The site on this bacterial DUF4258 domain-containing protein poses a mixed chemical problem. Arginines and acidic residues lie beside exposed strand backbone and a patch of aromatic and aliphatic side chains, so an antibody Fv has to accommodate charge, hydrogen bonding and nonpolar surface together. All structures and outcomes described here were predicted by computation, and none was measured.

Target sequence: MGRRRIARLVKAGEYQMTRHAYDQMIARDIFIRQVEDAVVNGRVAGRWAERDGEKLAIIGERFNGDFIKVVVKDSEIPKVITVCYPYEEID

Starting Fv: VH: EVQLVQSGAEVKKPGASVKVSCKASGYIFTRYVIHWVRQAPGQGLEWIGYIIINNGKTTYARKFQGRVTMTADTSTSTVYMELSSLRSEDTAVYYCARDALGLGGDFPYWGQGTLVTVSS VL: DVQVTQSPSSLSASVGDRVTITCRSSQSYSDGKYLPIISWYLHKPGKAPQLLIYEDDLRESGVPDRFSGSGSGTDFTLTISSLQPEDFATYYCQQFLKKRITFGQGTKVEIK

Residues are numbered sequentially along each chain, and those called heavy or light belong to the binder. In the starting design, the first running best, light CDR-L1 followed the target strand from Arg47 to Ala49, light CDR-L2 faced target arginines, and the heavy loops covered target Arg43, Phe67 and Tyr87.

## Candidate 1: light K33F

Light K33F replaced a CDR-L1 lysine whose backbone hydrogen-bonded to that of target Ala49. Predicted binding was essentially unchanged, and the substitution was set aside. Phenylalanine kept the bond and also rested against target Ala49, suggesting that the main chain mattered more here than the side chain.

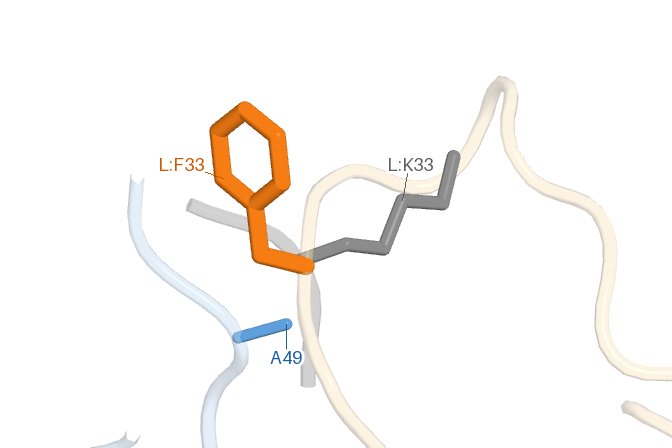
Light K33F beside target Ala49, with the old side chain in gray, the new one in orange and the target in blue. Only one of the repeated predictions is pictured each time, with dashes for its possible hydrogen bonds; the discussion ignores those that don't recur across predictions.

## Candidate 2: heavy R31N/G102P

Heavy R31N/G102P altered CDR-H1 and CDR-H3. Heavy Arg31 had contacted target Gly65 and bonded through its backbone to Tyr87, while heavy Gly102 had only grazed target Phe67 and Tyr87. The calculation showed no preference, so the start was retained. Asparagine stayed against target Gly65 without the hydrogen bond, and proline met target Phe67, Pro86 and Tyr87. A gain may have offset a loss, or neither mattered much.

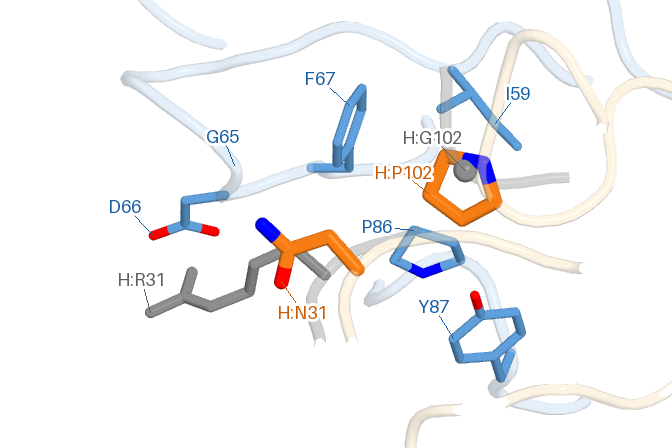
Heavy R31N/G102P with target Gly65, Phe67, Pro86 and Tyr87.

## Candidate 3: heavy G102R

Heavy G102R put a long, charged side chain where glycine had skimmed target Phe67 and Tyr87. Predicted binding was weaker, and glycine stayed. Arginine reached target Phe67, Pro86 and Tyr87, but Tyr87 lost its contacts with heavy Val33 and Ile52 and its bond to the heavy Arg31 backbone. The positive charge may have been poorly suited to this largely nonpolar patch.

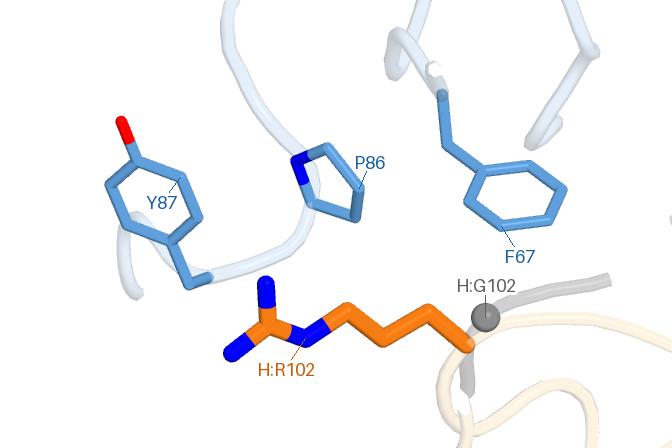
Heavy G102R with target Phe67, Pro86 and Tyr87.

## Candidate 4: heavy L103W

Heavy L103W enlarged a CDR-H3 leucine in marginal contact with target Ala45, Ile59 and Tyr87. The candidate came out level with the running best and was not kept. Tryptophan lay against target Ile59, Phe67, Pro86 and Tyr87, while heavy Arg31, Val33 and Ile52 lost the same interactions as in candidate 3. Here the added aromatic surface may have repaid that cost.

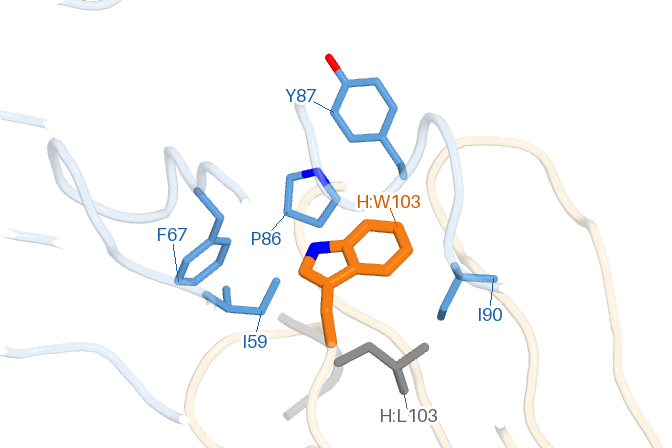
Heavy L103W among target Ile59, Phe67, Pro86, Tyr87 and Ile90.

## Candidate 5: light E55M

Light E55M removed a CDR-L2 glutamate that formed a salt bridge with target Arg3, touched target Val44 and hydrogen-bonded to its backbone. The calculation strongly disfavored the substitution, and it was dropped. No reliable bound arrangement emerged, so the new contacts were unknown. Methionine has similar reach but no carboxylate, and the loss of both charge pairing and the hydrogen bond was the likely cause.

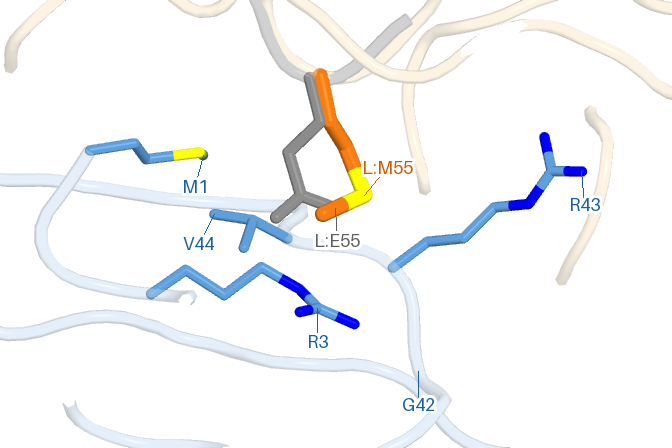
Light E55M with target Arg3, Arg43 and Val44.

## Candidate 6: heavy I28V

Heavy I28V shortened a CDR-H1 isoleucine that brushed target Asn64. Predicted binding held steady, leaving the running best in place. Valine made equally faint contact, as might be expected at the rim. The backbone bond between light Gly32 and target Ala49 also disappeared, with no evident local explanation.

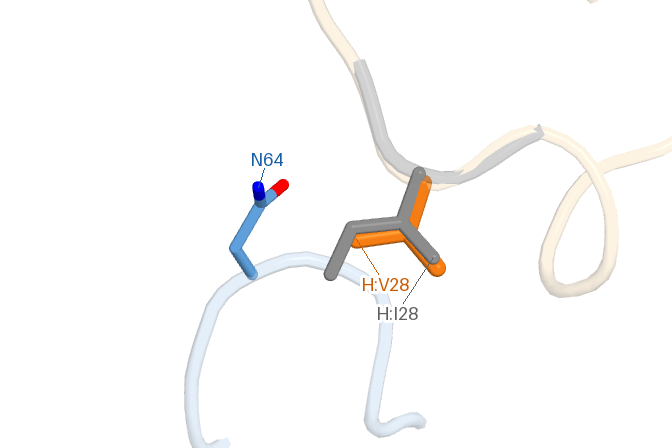
Heavy I28V beside target Asn64.

## Candidate 7: heavy R31M/G104W

Heavy R31M/G104W replaced the arginine that engaged target Gly65 and Tyr87, along with a CDR-H3 glycine just within reach of target Val44, Ala45 and Ile59. The pair gave weaker predicted binding and was discarded.

Methionine contacted target Gly65 and Phe67 but lacked the backbone bond to Tyr87. Tryptophan met target Arg43, Ala45 and Ile59, and light Glu55 gained a salt bridge to that arginine. However, heavy Tyr32, Val33 and Leu101 lost contact with target Phe67, Tyr87 and Arg43, respectively. The bulky indole may have displaced its neighbors, although neither substitution was tested alone.

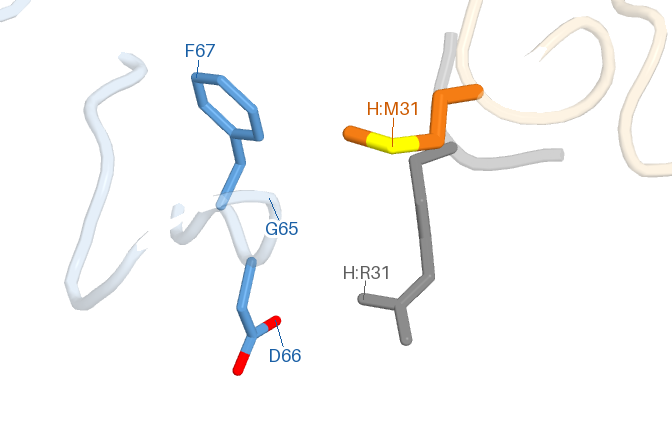
Heavy R31M with target Gly65, Asp66 and Phe67.

## Candidate 8: heavy L101I/light S30T

Heavy L101I changed a CDR-H3 leucine seated against target Gly42, Arg43 and Phe67, and light S30T changed a CDR-L1 serine that grazed target Ala49. The calculation was indifferent, and neither was kept. Isoleucine traded target Gly42 for Ile59, threonine made no persistent contact, and light Gly32 lost its backbone bond to target Ala49. These shifts apparently had little net effect.

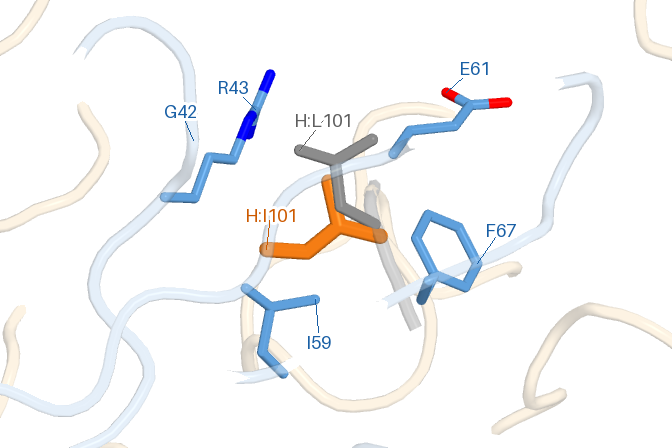
Heavy L101I with target Gly42, Arg43, Ile59 and Phe67.

## Candidate 9: heavy L101I

Heavy L101I alone moved the branch point of the side chain touching target Gly42, Arg43 and Phe67. Predicted binding again matched the running best, so leucine remained. Isoleucine contacted target Arg43, Ile59 and Phe67, suggesting that either aliphatic shape could fill this space.

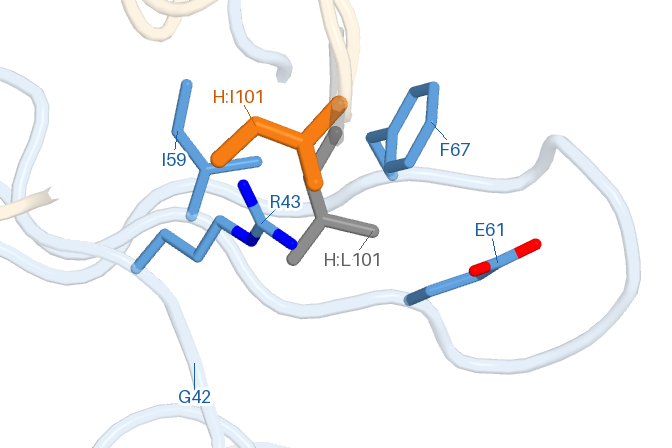
Heavy L101I among target Gly42, Arg43, Ile59, Glu61 and Phe67.

## Candidate 10: heavy N54E/light Y34E

Heavy N54E/light Y34E introduced acids into CDR-H2 and CDR-L1. Heavy Asn54 had rested against target Tyr87, and light Tyr34 had both contacted and hydrogen-bonded to target Trp48. Predicted binding was stronger, and this candidate became the running best.

Each glutamate kept its aromatic neighbor, but the hydrogen bond was lost, as was contact between light Leu35 and target Glu54. These contacts did not explain the gain. Extra negative charge may have complemented the arginine-rich site at longer range, though neither substitution could be credited separately.

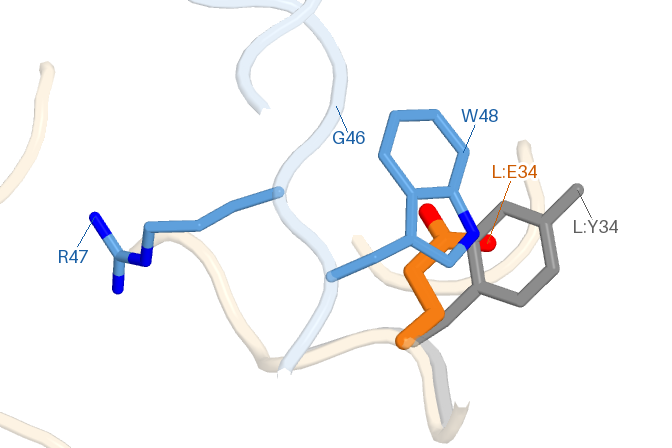
Light Y34E with target Gly46, Arg47 and Trp48.

## Candidate 11: heavy G102P

With both glutamates in place, heavy G102P replaced a glycine in faint contact with target Ile59, Phe67 and Tyr87. Predicted binding did not shift appreciably, and proline was not adopted. Its ring met target Phe67, Pro86 and Tyr87, and heavy Leu101 reached target Ile59. Losses may have balanced this: heavy Ile28 left target Asn64, heavy Arg31 lost its backbone bond to target Tyr87, and heavy Lys57 lost a salt bridge to target Glu89.

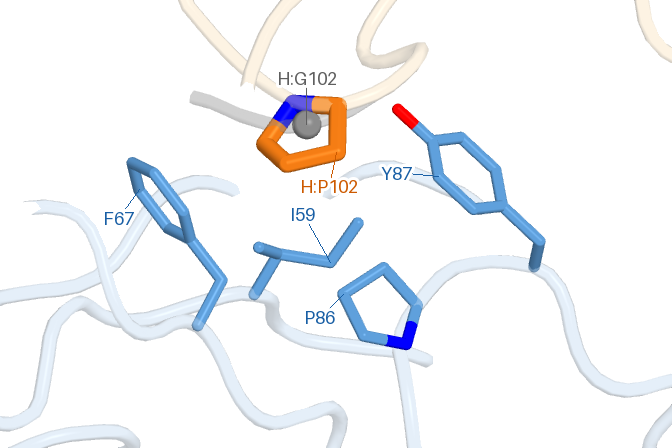
Heavy G102P with target Ile59, Phe67, Pro86 and Tyr87.

## Candidate 12: heavy G104T

Heavy G104T added a small, branched side chain where glycine had scarcely reached target Val44, Ala45 and Ile59. The calculation strongly favored it, and it joined the running best.

Threonine settled against target Arg43 and Ile59. Light Leu35 regained target Glu54 and light Glu55 added close contact with target Arg3, while light Asp31 lost a salt bridge to target Arg51. Threonine probably filled space that glycine left empty, without the crowding suspected for tryptophan in candidate 7.

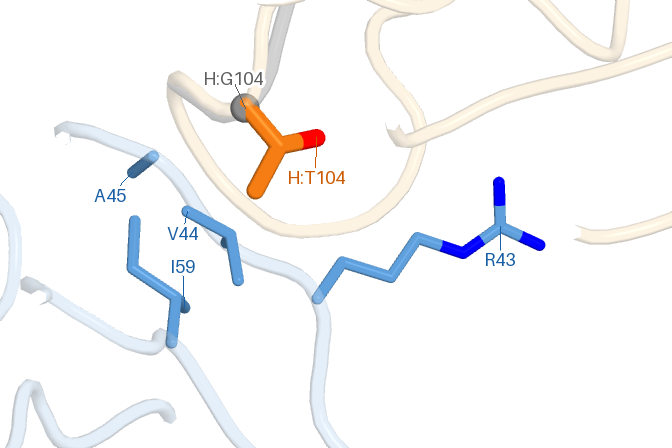
Heavy G104T with target Arg43, Val44, Ala45 and Ile59.

## Candidate 13: heavy G102P

Heavy G102P was now made in the loop carrying heavy Thr104, where the glycine lightly touched target Phe67 and Tyr87. This time predicted binding was stronger, and proline was carried forward.

Proline lay against both aromatic residues. Heavy Leu103 gained contact with target Tyr87, and light Tyr29 hydrogen-bonded to target Glu54. The salt bridge from heavy Lys57 to target Glu89 was lost, along with the added contact between light Glu55 and target Arg3. Only heavy Thr104 distinguished this sequence from candidate 11, so proline's rigid backbone may have helped only once threonine had seated the loop.

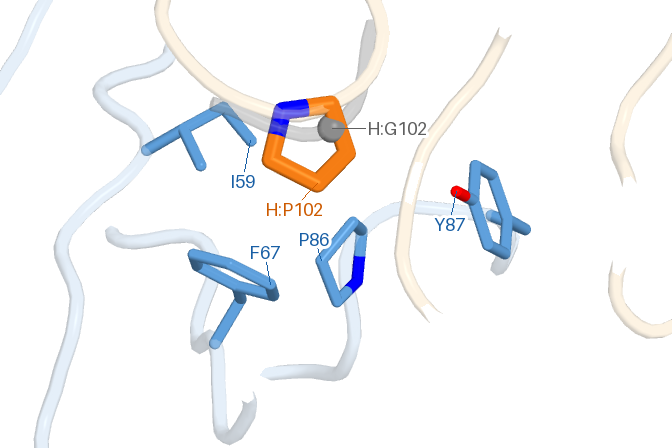
Heavy G102P among target Ile59, Phe67, Pro86 and Tyr87.

## Candidate 14: light D31N/F96Q

Light D31N/F96Q placed amides in CDR-L1 and CDR-L3. Light Asp31 had contacted target Glu50 and Arg51, bonding to the latter's backbone, and light Phe96 had covered target Ala45. The calculation rated the pair on a par with the running best, which stood. Asparagine preserved the aspartate's contacts, suggesting that they needed no charge. Glutamine exchanged nonpolar contact for a hydrogen bond to the target Ala45 backbone, possibly an even trade.

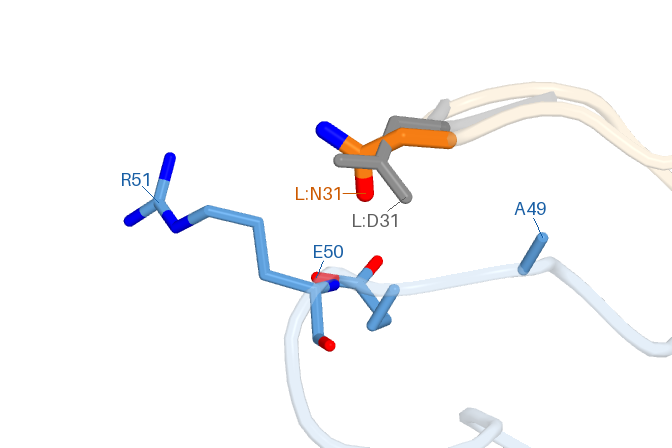
Light D31N with target Ala49, Glu50 and Arg51.

## Candidate 15: heavy Y32R

Heavy Y32R replaced a CDR-H1 tyrosine lying against target Phe67. No clear change in predicted binding followed, and tyrosine was retained. Arginine contacted the same residue, perhaps because its flat guanidinium group and aliphatic stem could stand in for a ring.

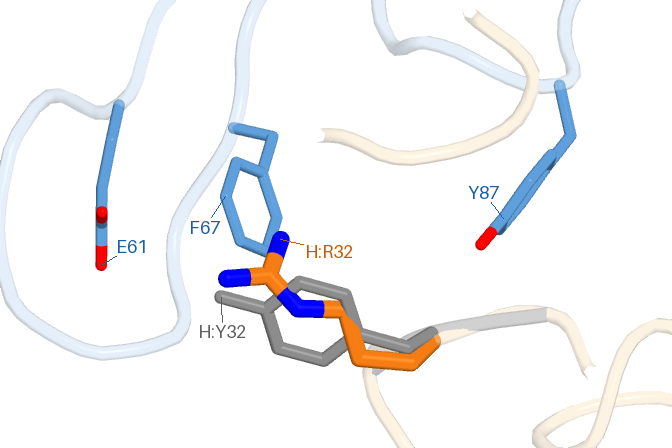
Heavy Y32R with target Glu61, Phe67 and Tyr87.

## Candidate 16: light L58M

Light L58M exchanged a CDR-L2 leucine resting on target Arg4 for a more flexible side chain. The substitution was neutral in the calculation and was not kept. Methionine only brushed the arginine, implying that this nonpolar contact contributed little.

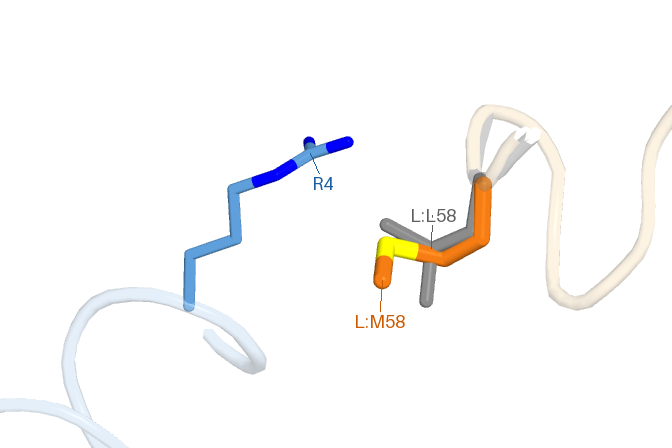
Light L58M beside target Arg4.

## Candidate 17: light L58D

Light L58D put an acid in place of the same leucine against target Arg4. Predicted binding was comparable, and the running best stood. Aspartate formed salt bridges with target Arg3 and Arg4, and light Ile37 and Glu55 reached target Met1, but light Asp57 lost its backbone bond to target Arg4. That loss and the cost of desolvating another charge may have cancelled the gains.

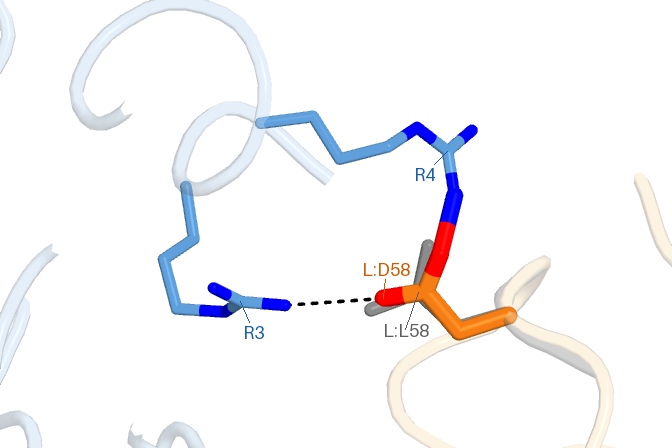
Light L58D with target Arg3 and Arg4.

## The overall best

Candidate 13, carrying heavy N54E/G102P/G104T and light Y34E, ranked highest. Its predicted binding was much stronger than that of the start, and its interface was modelled with confidence.

Final Fv: VH: EVQLVQSGAEVKKPGASVKVSCKASGYIFTRYVIHWVRQAPGQGLEWIGYIIIENGKTTYARKFQGRVTMTADTSTSTVYMELSSLRSEDTAVYYCARDALPLTGDFPYWGQGTLVTVSS VL: DVQVTQSPSSLSASVGDRVTITCRSSQSYSDGKELPIISWYLHKPGKAPQLLIYEDDLRESGVPDRFSGSGSGTDFTLTISSLQPEDFATYYCQQFLKKRITFGQGTKVEIK

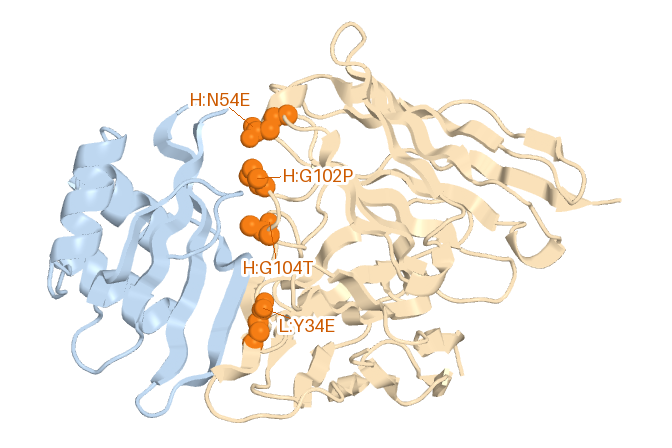
The whole final complex, with the target in pale blue, the binder in pale orange and side chains that differ from the start as orange spheres.

## What this target wants from a binder

The predictions favored an acidic light CDR-L2. Light Glu55, Asp56, Asp57 and Glu60 paired with target Arg3, Arg47, Arg4 and Arg43, respectively, and heavy Asp106 also bridged to target Arg43. Of these, only light Glu55 was substituted, and it appeared to need its carboxylate. Glutamates at heavy 54 and light 34 were favored as a pair, whereas another acid at light 58 brought no net benefit. Light CDR-L1 held the strand at target Arg47 and Ala49 largely through backbone bonds and tolerated several side-chain changes.

In heavy CDR-H3, the calculation favored compact residues: threonine at 104 against target Arg43 and Ile59 and, with it present, proline at 102 against target Phe67 and Tyr87. Heavy 101 accepted leucine or isoleucine. The predictions argued against methionine at light 55, arginine at heavy 102 and the heavy R31M/G104W pair. They also suggested caution with bulky CDR-H3 side chains, whose new contacts repeatedly came at the expense of existing ones around target Tyr87.